The starting design was an 82-residue minibinder of strands and helices, set against a pilus formation protein N-terminal domain-containing protein from Elstera.

Target sequence, possibly a single domain of that protein: MRYAFSALALACVTALSPLATAAPAKEERKVVVVRDRQTLNAVVPENGQLYILPGRGYTVTQSKVDKGIHLSFDATVGIILQAVRPTGGPKGQLNITLGDGRKVTLMMRTQKVGFENNYLILQ

Starting binder: DSLRIKFDADGDNYVIILKFGEEVLLKFTFSSEKKFDRAMNAMLKMYVDHTSKYPEEIAAGDEAVISELMSMLEAEYELVMQ

Folding the sequences together gives this model.
């Protein structure tokens, strides 16, 4: 069950590459200056991901996400929601306390939209 | 490369995965939604607390810091699966 670390992969600082250029992903970005106890609504794209960037030191006090949405937490990016089965418009709720103590309720729903990557930056 | 924890309830299984870049460090499977939910709540708290406490070390892939998190997650899995 446990796998060995890939500290060696990190030592590959010389892995310079790839000259291949991917086509730009369609994206939306929104910066929100959060008020304490604010409720925010966000869209999980049916064909993509919602990225929530809450800054350092946040905590998650409640997580309720429908089946059909995968929830990931990345140490560099933040919170990631992906609609893997978008039928029925699956929804989610995350209650977050930001690093400075402000509380935020994020209400998320899956929708068909014209962008694949949706970034919500909490300031 | 970055450290990521995933909570997948896709298909017939419930899975929690800890990754660094594309390398899977830990994979926990559950056949019970109840056990998965318990593990998810506890492991998420451990993950967020640990990555917030050692942000630079985690970003650099520090083996000691990441191994400590892995040990905490493994211990929690054992408790849930008792």
């Amino acid at each position: 069950m446990r796998y060995a670390f890939s500290a060696l992969a990190l030592a590959c600082v010389t892995a310079l590459s790839p000259l291949a250029t991917a086509a730009p992903a369609k994206e939306e970005r929104k910066v929100v200056v959060v008020r304490d106890r604010q409720t925010l609504n966000a869209v999980v794209p049916e064909n993509g991901q919602l990225y929530i960037l809450p800054g350092r030191g946040y905590t998650v006090t409640q997580s309720k996400v429908d089946k059909g949405i995968h929830l990931s937490f990345d140490a560099t990016v933040g919170i990631i929601l992906q609609a893997v089965r978008p039928t029925g418009g699956p929804k989610g709720q995350l209650n977050i306390t930001l690093g400075d103590g402000r509380k935020v309720t994020l209400m998320m729903r899956t929708q068909k939209v014209g962008f694949e990557n949706n970034y919500l930056i909490l300031q | 490369d970055s450290l990521r924890i995933k909570f997948d309830a896709d298909g017939d299984n419930y899975v929690i995965i800890l990754k660094f870049g594309e390398e899977v460090l830990l994979k926990f499977t559950f056949s019970s939604e109840k056990k998965f939910d318990r593990a998810m709540n506890a492991m998420l708290k451990m993950y967020v607390d640990h990555t917030s406490k050692y942000p630079e070390e985690i970003a650099a892939g520090d083996e000691a810091v990441i191994s400590e998190l892995m040990s905490m997650l493994e211990a929690e899995y054992e408790l849930v699966m008792q």

All structures and outcomes here were computed rather than measured, with each effect judged by how a predicted interface scored.

The binder's first strand ran alongside a target strand, with Leu3, Ile5 and Phe7 forming backbone hydrogen bonds to the target's Ala75, Phe73 and Leu71. From the first helix, Leu44, Tyr47 and Val48 covered a hydrophobic patch made by the target's Tyr58, Val60 and Phe73. The third helix lay against the target's N-terminal segment. This design was the current lead at the outset.

The first candidate, leucine in place of Glu23 on the third strand, left predicted binding about the same. Glutamate had grazed the target's Phe5, whereas leucine packed against its Leu8. Elsewhere, the binder's Thr51 lost contact with target Ala75. The new hydrophobic pairing brought no net gain, and the substitution was not kept.

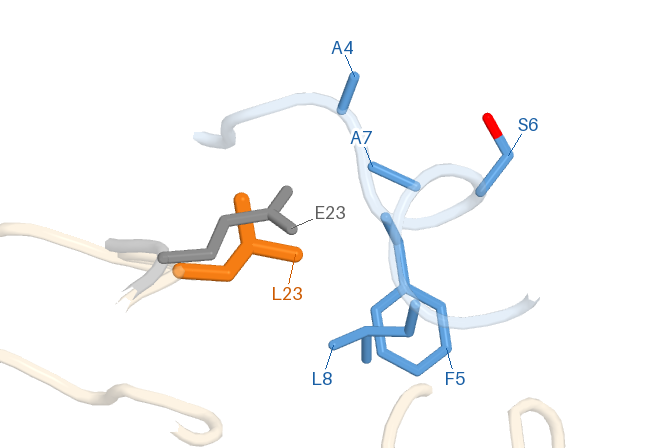
Leucine in place of Glu23 near target Phe5 and Leu8, with the old side chain gray, the new one orange and target residues blue. The close-ups each come from a single predicted structure, whose polar contacts are dashed; the description keeps to bonds found in a majority of the models.

Tryptophan in place of Phe7, on the first strand, was predicted to impair binding severely. Phenylalanine had paired its backbone with target Leu71 and rested its ring on target Phe73. The variant could not be placed reliably, perhaps because the larger indole did not fit beside the paired strands.

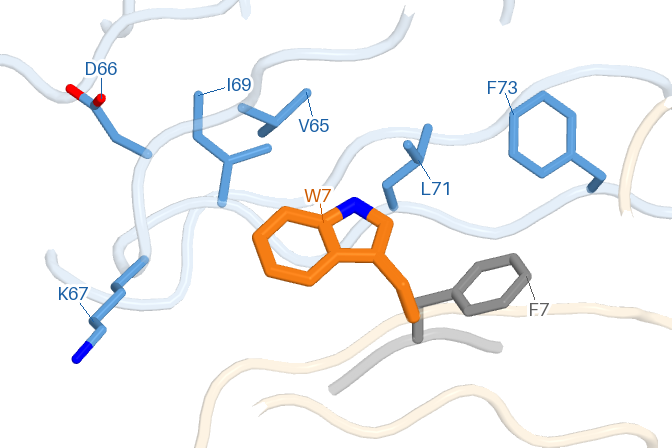
Tryptophan in place of Phe7, with target Val65, Leu71 and Phe73.

With tryptophan in place of Leu44, the design was far inferior by the score. Leucine had reached from the first helix to target Val60 and Phe73, and no dependable complex emerged after the substitution. The space between helix and target probably suited a medium aliphatic side chain better than a broad, rigid ring.

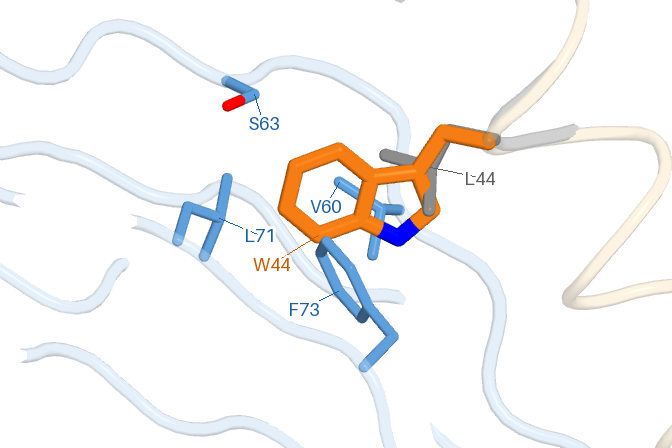
Tryptophan in place of Leu44, overlaid on the earlier pose beside target Val60, Leu71 and Phe73.

Tyrosine in place of Arg4 underperformed badly in silico. This first-strand arginine had lain across target Ser72 and Asp74, forming a salt bridge with the aspartate. A neutral ring cannot supply that charge pairing, which may explain why the variant's position on the target became uncertain.

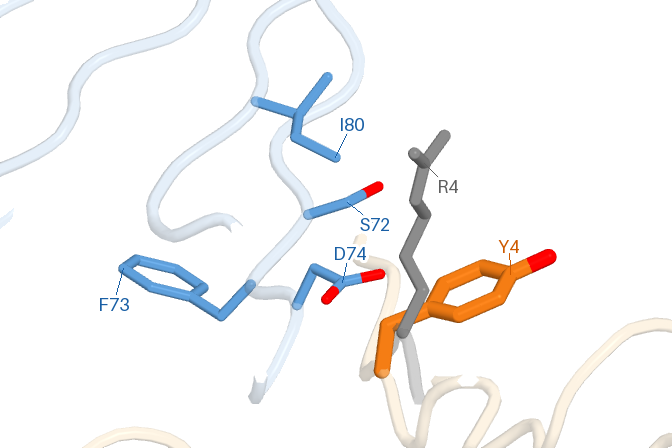
Tyrosine in place of Arg4, near target Ser72 and Asp74.

Leucine in place of Asp62, together with tyrosine in place of Met70, was predicted to diminish binding sharply. Asp62, in a loop, had made no lasting target contact, and Met70, on the third helix, had only brushed target Tyr3 and Phe5. These sparse contacts did not explain the loss of a credible pose, and neither substitution was tested alone.

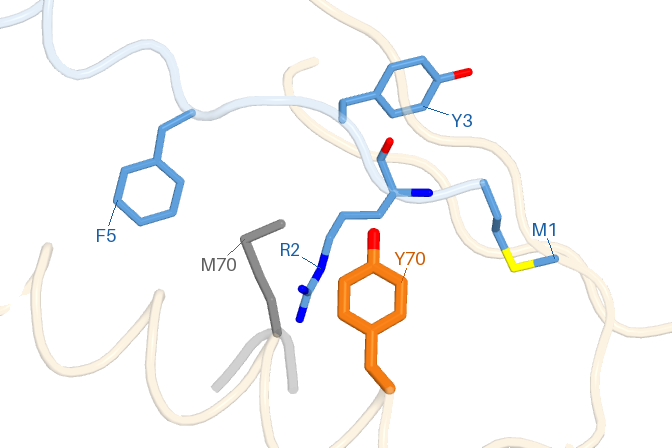
Tyrosine in place of Met70, overlaid on the earlier pose near target Tyr3 and Phe5.

Arginine in place of Glu23 made little difference by the score. The faint contact with target Phe5 gave way to no consistent contact. Since acidic, hydrophobic and basic residues all fared alike, this position appeared to contribute little.

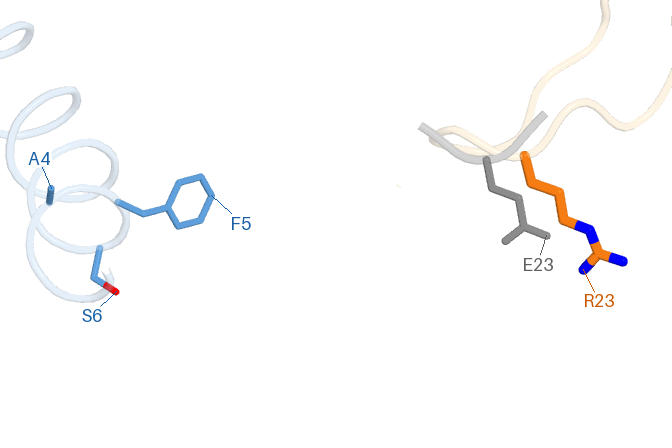
Arginine in place of Glu23, beside target Ala4, Phe5 and Ser6.

A candidate carrying proline in place of Val48 and leucine in place of Ala60 was greatly inferior by the score. Valine had packed against target Tyr58, while Ala60, on the second helix, had no steady partner. The variant had no trustworthy pose. Proline lacks the amide hydrogen that helical bonding needs and may have distorted the first helix, though the leucine could also have contributed.

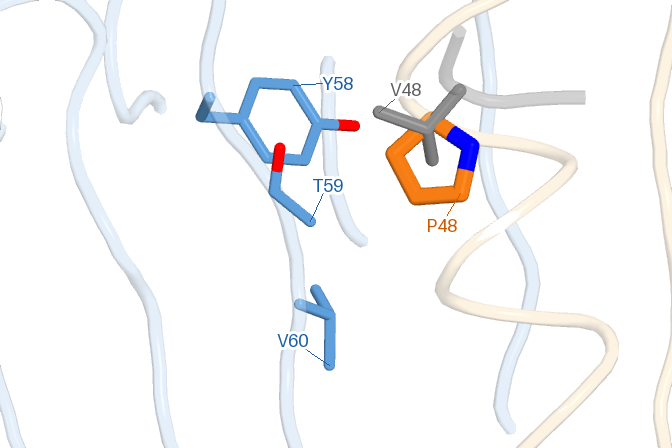
Proline in place of Val48, with target Tyr58, Thr59 and Val60.

Valine in place of Ile66 performed about as well as the current lead in silico. The shorter side chain on the third helix lost its packing against target Phe5, and the binder shifted. That contact therefore seemed dispensable, and the starting design remained the current lead.

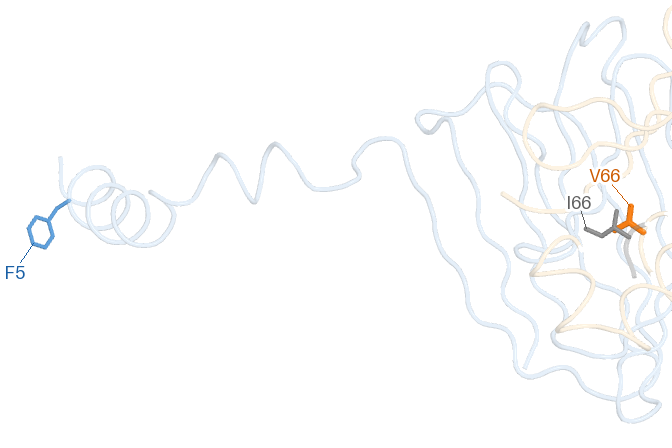
Valine in place of Ile66, near target Phe5.

Arginine in place of Asp8, on the first strand, was predicted to improve binding. Aspartate had both hydrogen-bonded to and packed against target His70, while arginine kept only the packing. Its long chain and flat guanidinium group may have lain more favorably against the histidine ring, although the contacts alone did not account for the gain. This candidate became the current lead.

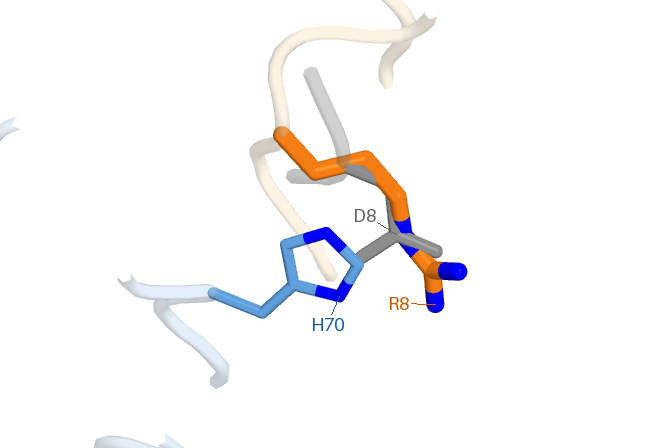
Arginine in place of Asp8, beside target His70.

Glutamine in place of Met40, combined with lysine in place of Tyr47, underperformed by a wide margin in silico. On the first helix, methionine had skimmed target Ser63, and tyrosine had packed against target Phe73 while hydrogen-bonding to the backbone there and at target Ala75. No reliable arrangement was found for the variant. Added polarity and charge beside a hydrophobic patch were a plausible cause, but the substitutions could not be judged separately.

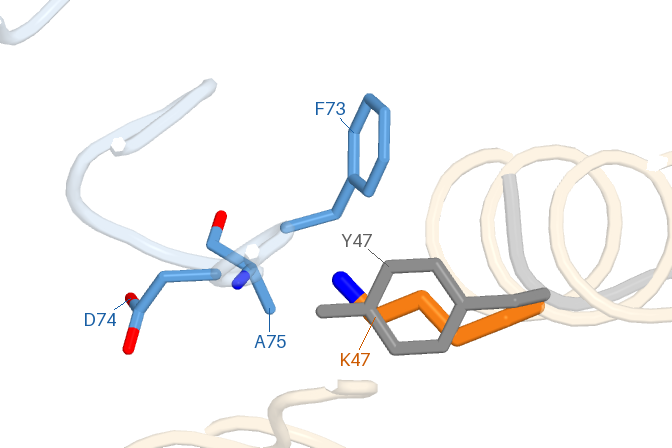
Lysine in place of Tyr47, overlaid on the earlier pose with target Phe73, Asp74 and Ala75.

Tyrosine in place of Lys6 had no appreciable effect on predicted binding. The first-strand lysine had lightly touched target Leu71 and Ser72. The ring packed against that serine, and the binder's Arg4 reached target Ile80, but the added contact gave no advantage and the substitution was dropped.

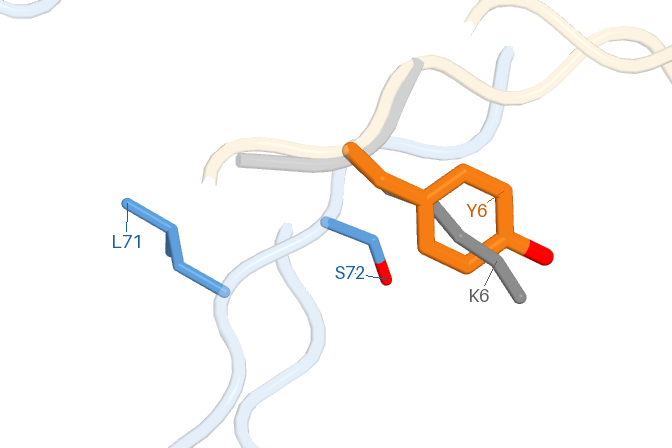
Tyrosine in place of Lys6, with target Leu71 and Ser72.

Lysine in place of both Arg4 and Ala42 was predicted to impair binding. Lys4 preserved the salt bridge to target Asp74 but lost the packing against target Ser72, while position 42, on the first helix, had no steady contact either way. The setback was milder than with tyrosine at position 4, suggesting that charge mattered and arginine's shape added something, though Lys42 may have shared the blame.

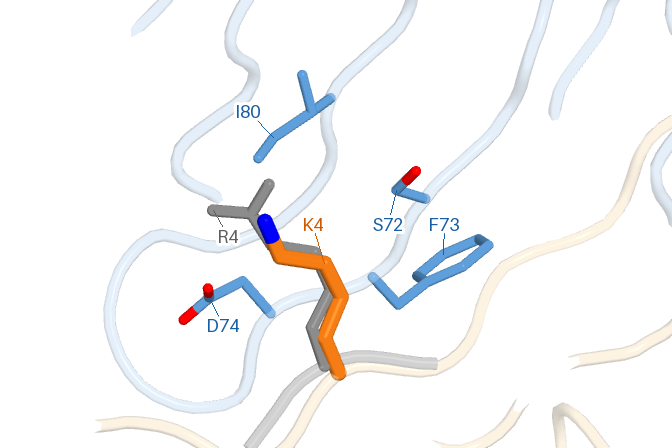
Lysine in place of Arg4, near target Ser72, Asp74 and Ile80.

Asparagine in place of Ser52, on the first helix, was predicted to boost binding substantially. Serine had scarcely reached target Gly57, whereas asparagine packed against it and hydrogen-bonded to the backbone of target Tyr58. The longer amide side chain probably bridged a gap that the hydroxyl could not. The binder's Val48 also gained contact with target Thr59, while its Thr51 lost contact with target Ala75. Asn52 joined Arg8 in the current lead.

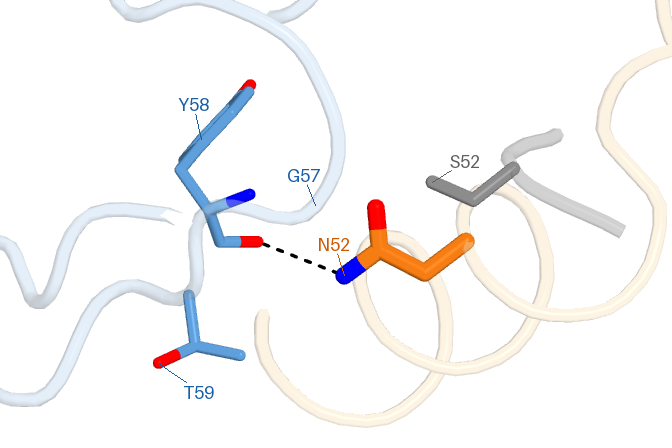
Asparagine in place of Ser52, with target Gly57, Tyr58 and Thr59.

With valine in place of Ala9 and threonine in place of Tyr47, the next candidate outperformed the current lead in silico. Alanine had only grazed target Lys67 and His70, but valine made a backbone hydrogen bond to that histidine, perhaps helped by its preference for strand geometry. Threonine gave up tyrosine's hydrogen bonds yet still packed against target Phe73.

Elsewhere, the binder's Ser2, Lys6 and Met40 gained packing against target Thr76, Ser72 and Val65, respectively, while its Arg4, Phe7 and Val48 lost packing against target Ser72, Phe73 and Thr59. Neither substitution could be credited alone, but tyrosine was evidently replaceable in this setting. Both were carried forward.

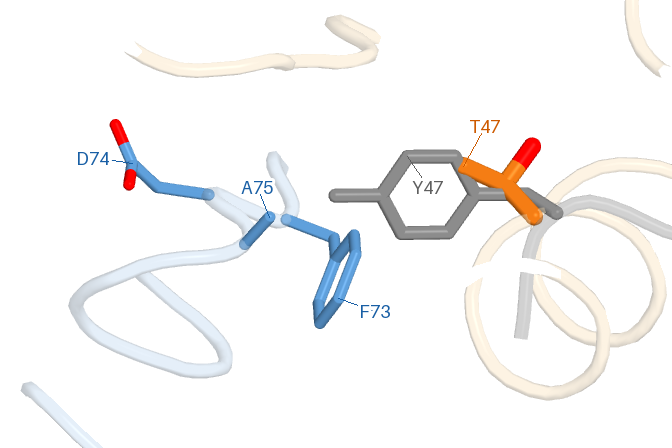
Threonine in place of Tyr47, beside target Phe73, Asp74 and Ala75.

Valine in place of Thr29 plus glutamine in place of Lys45 was level with the current lead by the score. Position 29, on the third strand, stayed out of steady contact. On the first helix, glutamine packed against target Val60, which lysine had only brushed. Target Ser72 traded the binder's Lys6 for contacts with its Arg4 and Arg8. Neither substitution was retained.

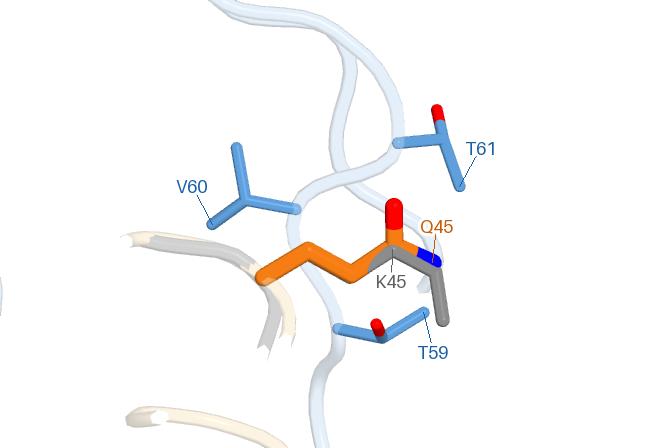
Glutamine in place of Lys45, with target Thr59, Val60 and Thr61.

Phenylalanine in place of Ile58, on the second helix, left predicted binding essentially unchanged. Isoleucine had made glancing contact with target Ala75, and the ring found no regular partner. The binder's Arg8 gained a hydrogen bond to target Ser72 as Lys6 lost its packing there, and its Met40 reached target Leu71. The current lead stood.

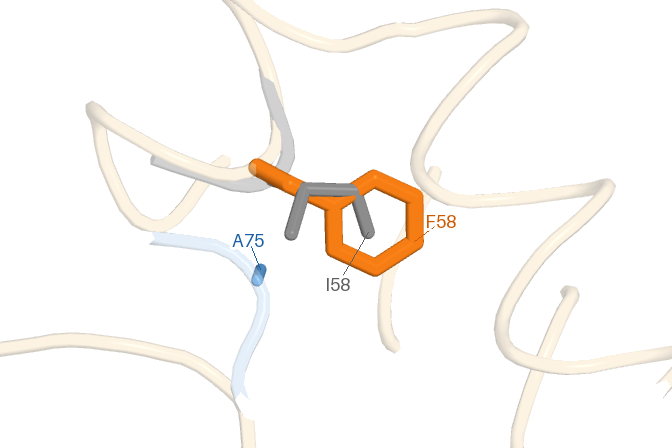
Phenylalanine in place of Ile58, near target Ala75.

Asparagine in place of Ile5, along with proline in place of Val9, was predicted to diminish binding drastically. Isoleucine had both paired with and packed against target Phe73, and valine's backbone had bonded to target His70. The variant could not be positioned with confidence. Either substitution might have undone the first strand's pairing, asparagine by removing hydrophobic packing or proline by restricting the backbone and removing its amide hydrogen.

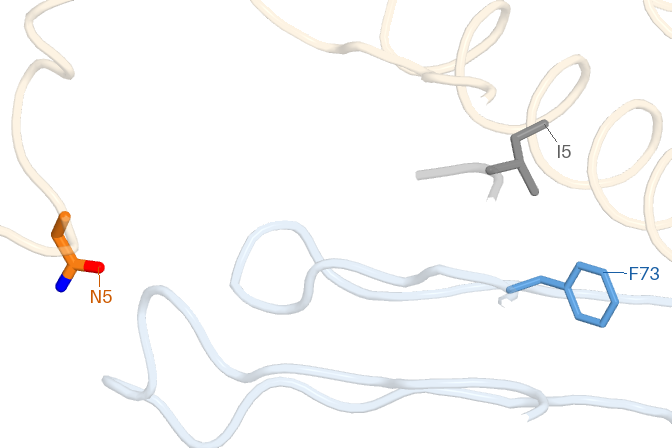
Asparagine in place of Ile5, overlaid on the earlier pose beside target Phe73.

Leucine in place of Met40 roughly matched the current lead in silico. It kept methionine's packing against target Ser63 but no longer reached target Val65. The binder's Glu33 gained a salt bridge to target Lys67, and its Asn41 a hydrogen bond to target Ser63, possibly offsetting the loss. Methionine was kept.

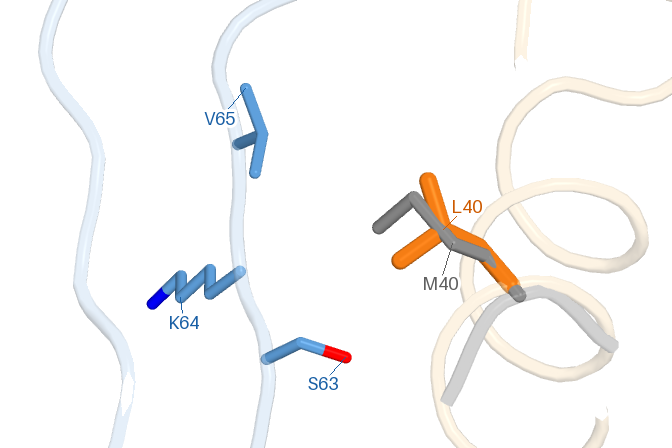
Leucine in place of Met40, with target Ser63, Lys64 and Val65.

Methionine in place of Tyr14, paired with tryptophan in place of Val48, was far inferior by the score. On the second strand, methionine lost tyrosine's hydrogen bond and packing with target Lys67. Tryptophan kept valine's contacts with target Tyr58 and Phe73 and added target Thr59. Among other rearrangements, the backbone bond to target His70 passed from the binder's Val9 to its Gly11, and its Ser2 and Lys6 lost packing. The missing tyrosine, the bulky indole or both may have unsettled the fit.

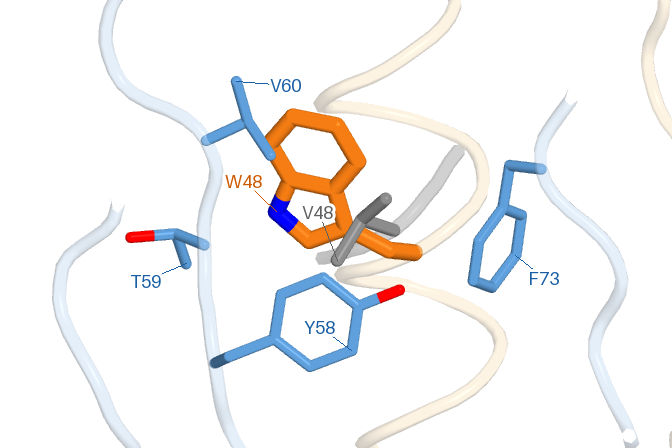
Tryptophan in place of Val48, with target Tyr58, Thr59 and Phe73.

The best design overall carried arginine in place of Asp8, valine in place of Ala9, threonine in place of Tyr47 and asparagine in place of Ser52. It was far superior to the start by the score, and its interface was predicted with confidence.

Final binder: DSLRIKFRVDGDNYVIILKFGEEVLLKFTFSSEKKFDRAMNAMLKMTVDHTNKYPEEIAAGDEAVISELMSMLEAEYELVMQ

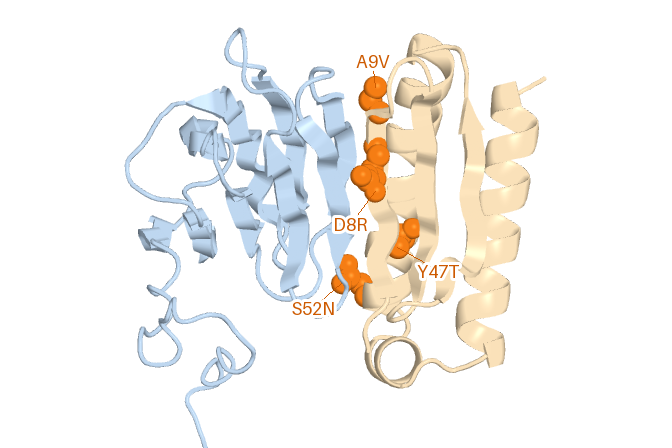
The final complex, with the target pale blue, the binder pale orange and the side chains that differ from the start as orange spheres.

The predictions favored a binder whose first strand ran along the target from His70 to Ala75, with backbone bonds from positions 3, 5, 7 and 9. On that strand they favored hydrophobic Ile5 and Phe7 against target Phe73 and Leu71, arginine at position 4 for target Asp74, and arginine over aspartate at position 8 beside target His70. Nearby, the binder's Tyr14 engaged target Lys67. On the first helix, the preferred design used modestly sized, uncharged side chains at positions 44, 47 and 48 to cover target Tyr58, Val60 and Phe73. Methionine or leucine served at position 40, and asparagine at 52 reached the backbone of target Tyr58.

The predictions argued against tryptophan at positions 7 and 44 and against trading the charge at position 4 for a neutral ring. On the weaker evidence of paired substitutions, they also discouraged proline in the contacting strand or helix, a polar residue at 5, lysine at 47, great bulk at 48 and loss of the tyrosine at 14. Single substitutions facing the target's N-terminal segment made little difference, and extra contacts alone did not ensure better predicted binding.